An antibody that settles on the open face of a beta sheet has a chemical problem to solve. It must cover exposed nonpolar side chains while offering partners to the polar groups among them, which would otherwise be content in water. Our target, the iron-sulfur cluster assembly protein CyaY from Rhodospirillaceae, presented such a mixed surface.

Here was the target: MTMDLSRFNTLADDTIEAIADKVDDLLGDKIDADLQGGILTMTIGGGGGQYVVNKNGPMRQVWLASPVSGAWHFEWDESGHWLSTREPKLALDAILAQELNDRFGVTVAF

And here was the starting antibody Fv: VH: QVQLQESGPGLVKPSQTLSLTCSFSGFSLEKDIAFVGWIRQPSGKGLEWLAYIYLKDDKFYNPSLKSRLTISKDTSKNQVSLKITSVTAADTAVYFCARDWMGALDYWGQGTLVTVSS VL: DIQMTQSTSSLSASVGDRVTITCRASQRINGRLAWYQQKPGKAVKLLIYYASFLQSGVPSRFSGSGSGTDYTLTISSLQQEDFATYFCQQSWDLPVTFGQGTKLEIK

Predicted complex (target, then binder):
């Protein structure tokens, strides 16, 4: 069953906004987070690259472009996570946490 | 380097099936999370999206042509194929394959002309 | 389907000019818009994605802007190699749709 589009938009927007808020709160001195039109960009200072988090309604997916690991597409899972469409199944929040914590030596959870 | 190249028959007679192949390198559908798609351009006209293919054999077709289109892939060869059945002169166009990465067609082939003529 | 309209089919300009090409969507596409350059005999080249993001390797004289339904591509100082046809494309919904193109000619 394809998720209802309105429900998808609510979940995706809430997820993207929560990521933006967490990064601003905990890493705002290192990352410039900008959210426009439901597209989140997180620019790492010192030429450290850029993350992009977007949503795609037709696919019912959240999309991540990582300067570390490349492109990821995620679908909402019954467990309450955005899980990758490719193997191995990885959660959006786990990928971001791992990569940002590795970069900055911190413990951030999404 | 990401590269895509189309190959096709050049000339097809009306009512026959048009078959196209896109060979690509520098990425993998399975590893790099991309769509490969087909776009066509009739002479002097705009671009028309035809189809995408994605992981796990997910396929997306332009609804205006979907009954005539079949997209498929051969992952071991890094190839994507498109078939268009029952062609007419309206199917005469340059056919492009391209990669959709994160919502944009960031790499295109040079295109192959297909002419439908009796 | 989302219709993409480029109201100008042909535009004449001189080297050094500032050029603006417009694109309108039939409904809001929330910044999911790309610009492409097409020259005869060459592969189509992505210039701008997500309305305003410059693709790697594209000269900084190209920029994009807009929101909702109205979008623009700007070339700040036109160069000889910029004479080409330019297409917009929305990625908000399927089917993927393109503008009809704007041909930029030397004069």
């Amino acid at each position: 069953m394809t998720m209802d589009l309105s429900r998808f938009n609510t979940l995706a927007d809430d997820t993207i906004e929560a990521i933006a808020d967490k990064v601003d709160d905990l890493l705002g001195d290192k990352i410039d987070a900008d959210l426009q039109g439901g597209i989140l960009t997180m620019t790492i200072g010192g030429g450290g690259g850029q993350y992009v988090v977007n949503k795609n309604g037709p696919m019912r997916q959240v999309w991540l472009a990582s300067p570390v690991s490349g492109a990821w597409h995620f679908e909402w899972d019954e467990s309450g996570h955005w899980l990758s469409t490719r193997e191995p199944k990885l959660a959006l929040d786990a990928i971001l946490a791992q990569e940002l914590n590795d970069r900055f030596g911190v413990t951030v959870a999404f | 380097q990401v590269q895509l190249q189309e190959s096709g028959p050049g000339l097809v007679k009306p009512s026959q099936t048009l078959s196209l192949t896109c060979s690509f390198s520098g990425f993998s559908l399975e590893k790099d999370i991309a769509f490969v798609g087909w776009i066509r351009q009739p002479s002097g006209k705009g671009l028309e999206w035809l189809a995408y293919i994605y992981l796990k054999d997910d396929k997306f077709y332009n609804p205006s042509l979907k009954s005539r289109l079949t997209i498929s892939k051969d992952t071991s060869k890094n190839q994507v194929s498109l078939k268009i059945t029952s062609v007419t002169a309206a199917d005469t166009a340059v056919y492009f394959c391209a990669r959709d990465w994160m919502g944009a067609l960031d790499y295109w082939g040079q295109g192959t002309l297909v002419t439908v003529s009796s | 389907d989302i219709q993409m309209t480029q109201s100008t089919s042909s535009l004449s300009a001189s080297v050094g000019d500032r050029v603006t090409i417009t694109c309108r969507a039939s409904q809001r596409i929330n910044g999911r818009l790309a610009w492409y350059q097409q020259k005869p005999g060459k592969a189509v080249k992505l210039l701008i994605y997500y309305a305003s993001f410059l693709q790697s390797g594209v000269p900084s004289r190209f920029s994009g802007s807009g929101s909702g339904t109205d979008y623009t591509l700007t070339i700040s100082s036109l160069q000889q190699e910029d004479f080409a046809t330019y297409f917009c494309q929305q990625s908000w919904d399927l089917p993927v749709t393109f503008g009809q193109g704007t041909k930029l000619e030397i004069k």

Every structure and binding outcome I describe was computed, and none came from an assay. HC and LC mark the binder's heavy and light chains, residues without a prefix belong to the target, and numbering is sequential along each chain. The starting design served as the current lead until a mutant displaced it.

We began with HC Tyr54Phe + LC Arg32Thr. The tyrosine lay against Met59 and His73 and hydrogen-bonded to His73 and Thr85. The arginine touched Ile39 and bonded to Asn54 and the Gly37 backbone. Following these mutations, the binder was predicted to bind far more weakly. No reliable pose emerged. Lost hydrogen bonds were a plausible cause, though either mutation could have been responsible.

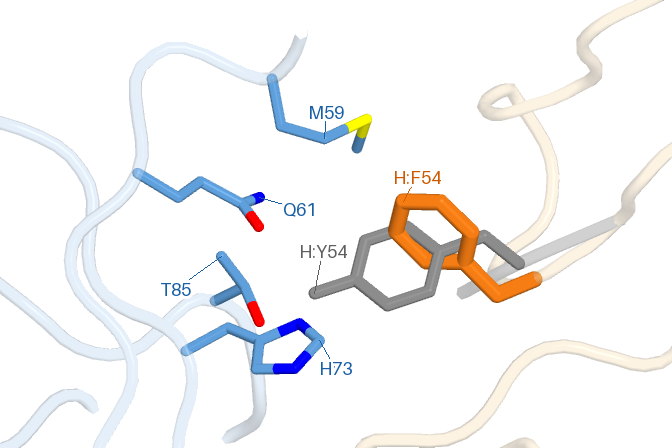
HC Tyr54Phe is shown near Met59, His73 and Thr85, with the old side chain gray, the new one orange and target residues blue. In every panel, a dashed line is a polar contact in that particular model; the discussion ignores those that don't recur across predictions.

HC Tyr54Asn + HC Trp101Phe changed the same tyrosine, along with a tryptophan that rested on Ala71. Seemingly, its modelled affinity was far lower than the current lead's. The complex could not be placed with confidence, but asparagine may have been too short to stand in for tyrosine.

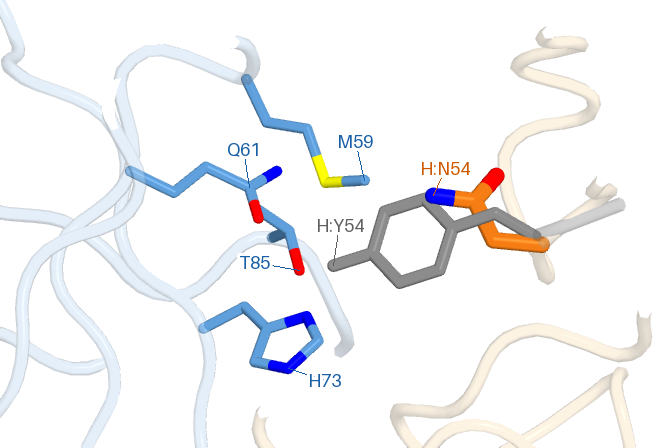
HC Tyr54Asn is shown with Met59, Gln61, His73 and Thr85.

HC Phe60Trp + LC Tyr50Arg altered two rings, the first touching Met59 and the second Ile39 and Val52. What this did to predicted binding was reduce it sharply. The geometry was uncertain, so crowding at Met59 and a charge beside nonpolar residues remained only candidate explanations.

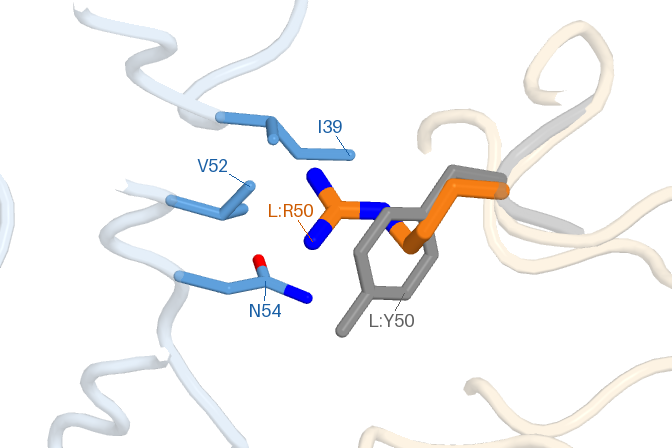
LC Tyr50Arg is shown with Ile39, Val52 and Asn54.

Next came HC Ile33Trp + HC Trp101Ile + LC Trp92Glu. HC Ile33 contacted Ala71, Trp72, His73 and Arg86, HC Trp101 met Ala71, and LC Trp92 grazed Lys55 and Pro58. In this mutant, the computed hold on the target was stronger, and it became the current lead. HC Trp33 kept the isoleucine's partners, reached Ser84 and bonded to Thr85, which HC Tyr54 released. HC Ile101 made a backbone hydrogen bond to His73. Perhaps the smaller residue let its loop approach the strand, although no mutation could be credited alone.

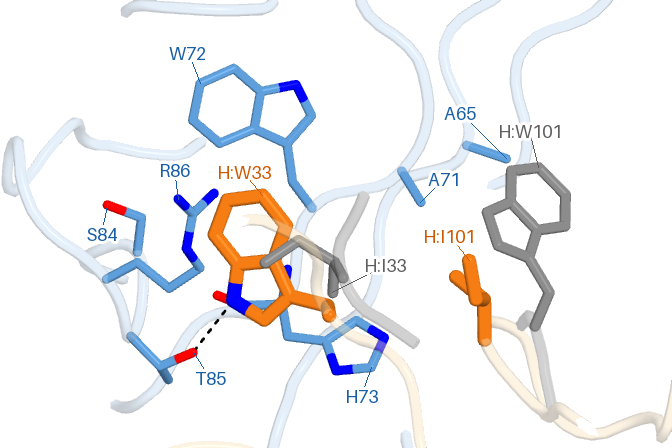
HC Ile33Trp + HC Trp101Ile is shown with Ala71, Trp72, His73, Thr85 and Arg86.

In LC Arg32Gly + LC Asp93Gly, the arginine had been bonding to Asn54 and the backbones of Gly37 and Lys55, while the aspartate only brushed Pro58. The predicted verdict was strongly destabilizing for binding. There was no trustworthy pose, but two glycines would remove those side-chain contacts and might loosen both loops.

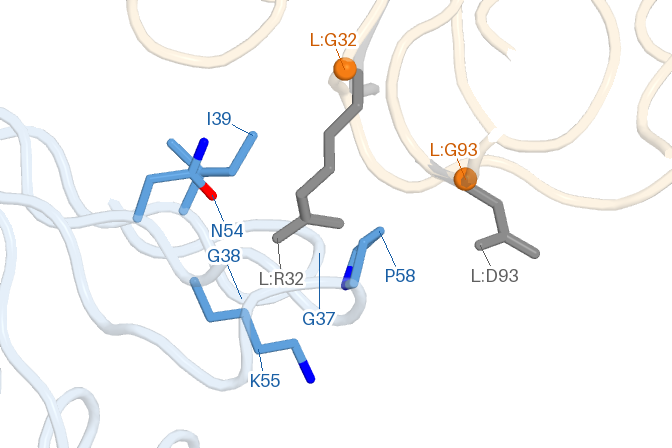
LC Arg32Gly + LC Asp93Gly is shown with Gly37, Asn54, Lys55 and Pro58.

HC Trp33Gly + LC Ser91Asn replaced the ring lying between Trp72, His73 and Arg86, plus a serine that skimmed Asn56. For this binder, modelled association was favored over the current lead, and both mutations were carried forward. HC Gly33 made a backbone hydrogen bond to His73, HC Phe35 settled against that histidine, and HC Tyr54 regained Thr85. LC Asn91 stayed marginal. Better seating of the neighbors may have repaid the loss of the ring.

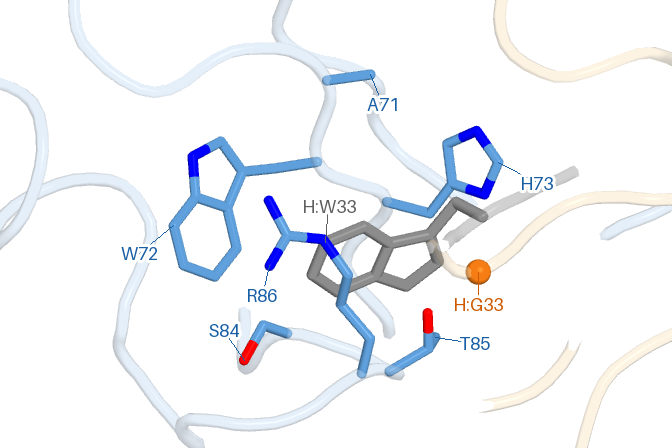
HC Trp33Gly is shown with Trp72, His73, Thr85 and Arg86.

HC Gly33Leu + HC Ile101Trp changed two residues that each made a backbone hydrogen bond to His73. Following this pair, the binder was expected to bind much more weakly. The leucine touched Ala71 and His73, but both bonds vanished, the tryptophan found no steady partner, and HC Met102 lost Leu64 and Ala65. The combined bulk probably shifted the loops on the sheet.

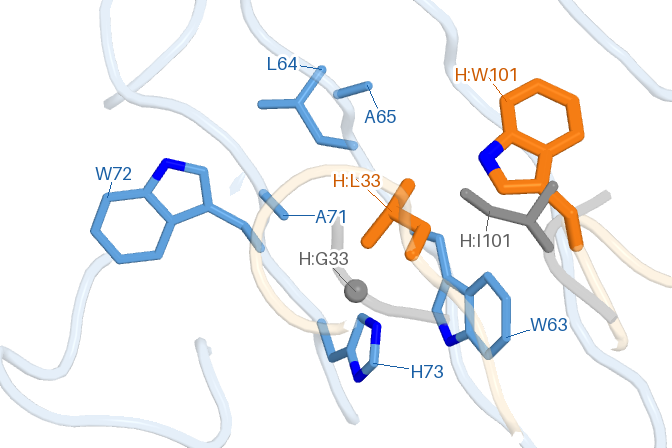
HC Gly33Leu + HC Ile101Trp is shown with Leu64, Ala65, Ala71 and His73.

HC Met102Val + LC Glu92Tyr exchanged a methionine spanning Trp63, Leu64, Ala65 and Ala71, and a glutamate at the fringe of Pro58. Computed affinity appeared far lower than the current lead's. Valine scarcely reached Trp63, and the tyrosine only grazed Gly57 and Pro58. A short, branched side chain presumably could not cover the patch as flexible methionine had.

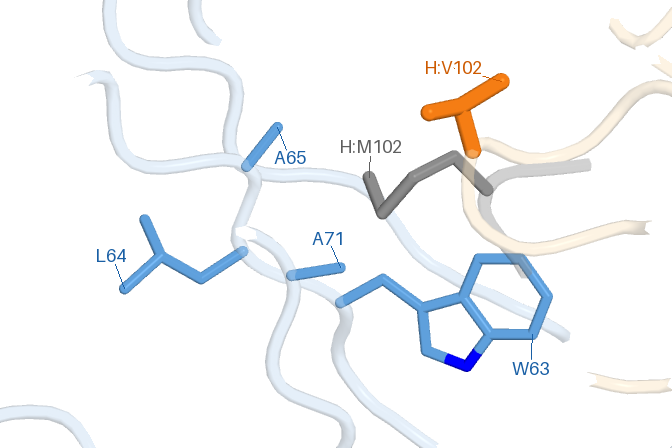
HC Met102Val is shown with Trp63, Leu64, Ala65 and Ala71.

In HC Ile101Gln + LC Arg32Tyr, the isoleucine had contacted Ala71 and His73, and the arginine had bonded to Asn54 and the Lys55 backbone. What the pair did to modelled binding was reduce it greatly. Yet glutamine preserved both contacts, and tyrosine kept the Lys55 bond while merely leaning on Asn54. The lost Asn54 bond may have mattered, but the contacts hardly explained so large a drop.

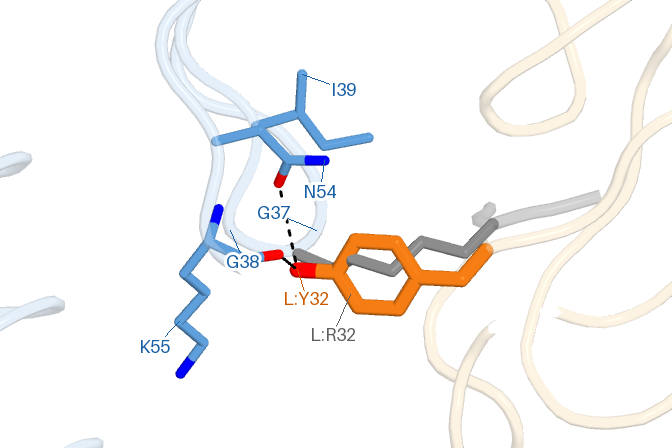
LC Arg32Tyr is shown with Gly37, Ile39, Asn54 and Lys55.

HC Tyr52Ile + LC Arg32Asn + LC Asp93Tyr involved a tyrosine without steady target contact, that same arginine, and the aspartate beside Pro58. In this mutant, the predicted hold was far weaker. No dependable pose was obtained. Asparagine may have lacked arginine's reach, though the other mutations could also have contributed.

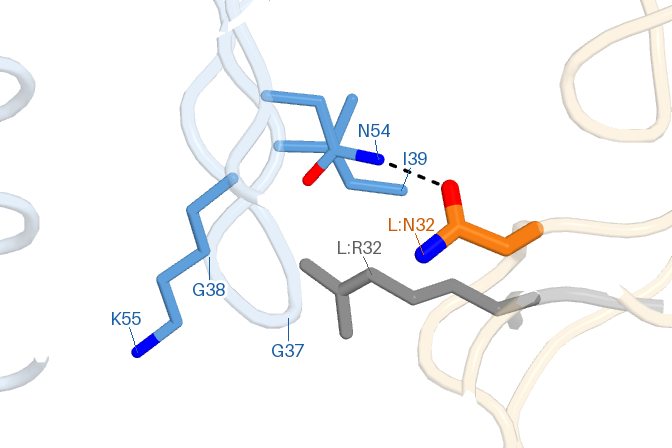
LC Arg32Asn is shown with Gly37, Ile39, Asn54 and Lys55.

HC Tyr54Asn + HC Ile101Val replaced the tyrosine bonded to His73 and Thr85, and the isoleucine on Ala71. The computed verdict was destabilizing for binding. Valine retained the isoleucine's contacts, whereas asparagine only brushed Gln61. That pointed to the missing tyrosine, for which a new salt bridge from HC Lys56 to Glu75 apparently could not compensate.

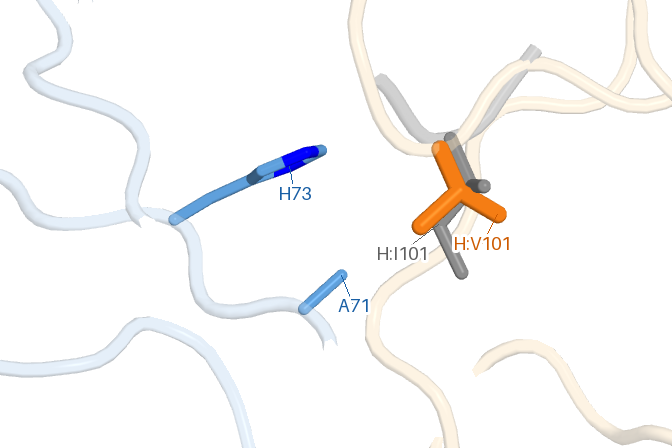
HC Ile101Val is shown with Ala71 and His73.

In HC Gly33Asn + LC Phe53Leu, the glycine had bonded to His73 and the phenylalanine had rested on Val52. For this binder, predicted association was favored, making it the current lead. HC Asn33 lay against His73 and Arg86 and bonded to Thr85, while HC Tyr54 traded Thr85 for Gln61. The leucine made only glancing contact with Gln50 and Val52. The added heavy-chain contacts may have outweighed the packing given up.

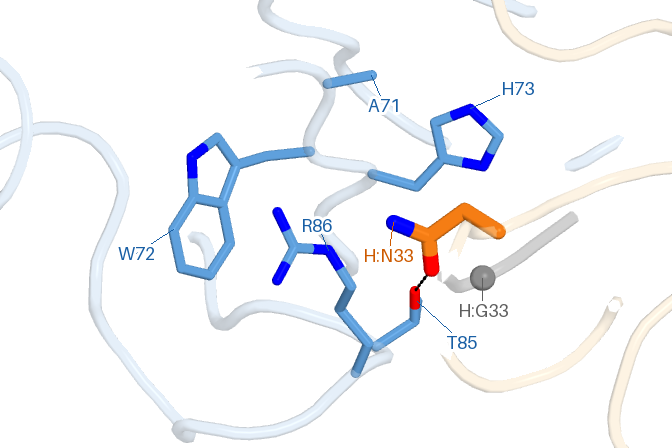
HC Gly33Asn is shown with His73, Thr85 and Arg86.

HC Asn33Ile + HC Leu55Tyr changed that asparagine and a leucine that hardly reached Thr85. Following these mutations, the binder was modelled to bind more strongly, and it took over as the current lead. Isoleucine covered Ala71, Trp72, His73 and Arg86, the tyrosine bonded to both the side chain and backbone of Thr85, and HC Lys56 paired with Glu75. The two new residues seemed to divide the work, one supplying nonpolar contact and the other satisfying the threonine.

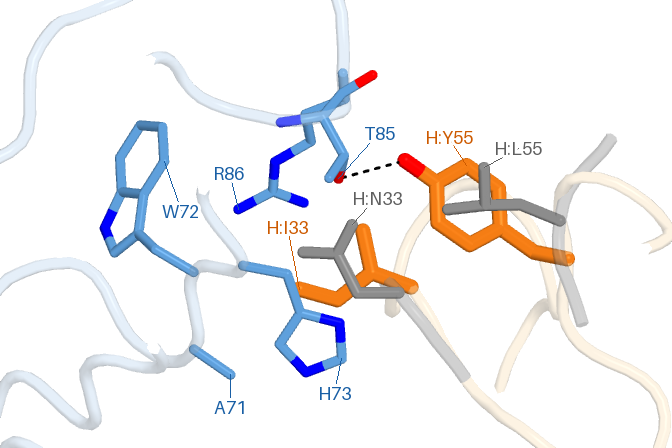
HC Asn33Ile + HC Leu55Tyr is shown with Ala71, Trp72, His73, Thr85 and Arg86.

HC Ile101Leu + LC Gly31Met altered the isoleucine with its backbone bond to His73, and a glycine at the edge of Ile39. Seemingly, predicted affinity was lower than the current lead's. Leucine touched Ala71 but lost the bond, the Glu75 salt bridge disappeared, and methionine only skimmed Gln36, Gly37 and Ile39. Leucine's different shape may have nudged the loop backbone.

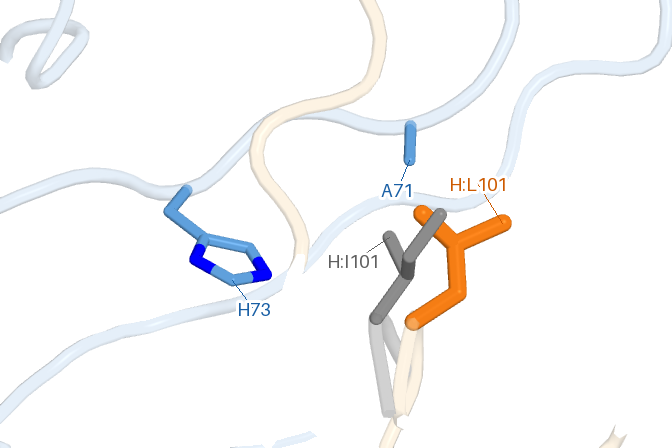
HC Ile101Leu is shown with Ala71 and His73.

HC Ile33Leu + HC Tyr55Trp replaced the isoleucine reaching from Ala71 to Arg86, and the tyrosine bonded to Thr85. What this did to computed binding was reduce it. Leucine let go of Ala71, and tryptophan lay against Thr85 and Arg86 without hydrogen bonding. Either loss could have accounted for the decline.

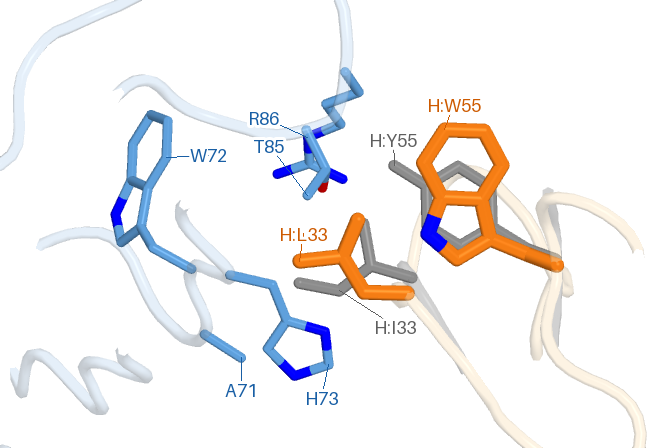
HC Ile33Leu + HC Tyr55Trp is shown with Ala71, Trp72, His73, Thr85 and Arg86.

The best design overall was therefore the one reached through HC Asn33Ile + HC Leu55Tyr: VH: QVQLQESGPGLVKPSQTLSLTCSFSGFSLEKDIAFVGWIRQPSGKGLEWLAYIYYKDDKFYNPSLKSRLTISKDTSKNQVSLKITSVTAADTAVYFCARDIMGALDYWGQGTLVTVSS VL: DIQMTQSTSSLSASVGDRVTITCRASQRINGRLAWYQQKPGKAVKLLIYYASLLQSGVPSRFSGSGSGTDYTLTISSLQQEDFATYFCQQNEDLPVTFGQGTKLEIK

It differed from the start by HC Leu55Tyr + HC Trp101Ile + LC Phe53Leu + LC Ser91Asn + LC Trp92Glu, with HC position 33 back at isoleucine. Its interface was confidently modelled, and its predicted binding was far better than the start's.

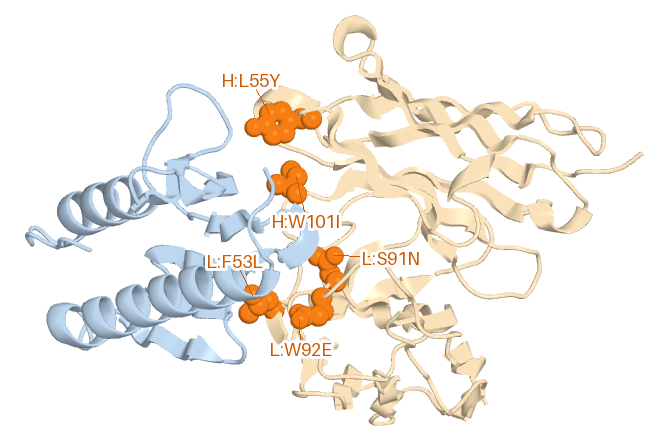
The whole complex is shown with the target pale blue, the binder pale orange and side chains that differ from the start as orange spheres.

So what did this target want? On the nonpolar part of the sheet, the predictions favored long, flexible HC Met102 across Trp63 to Ala65, with HC Phe35 and HC Phe60 around Met59. For the polar groups, they favored side chains that combined reach with hydrogen bonding: HC Tyr54 at His73, HC Tyr55 at Thr85, and LC Arg32 and LC Tyr50 at Asn54. HC Ile101 suited a backbone bond to His73. HC position 33 accepted very different sizes, with isoleucine doing best when paired with HC Tyr55, and the retained light-chain mutations had no demonstrated benefit of their own.

The predictions disfavored mutants that replaced HC Tyr54 or LC Arg32, shortened HC Met102, put leucine at HC position 33 or 101, or returned tryptophan to HC position 101. Because mutations always came in company, the warnings that recurred with different partners, above all those for HC Tyr54 and LC Arg32, deserved the most weight.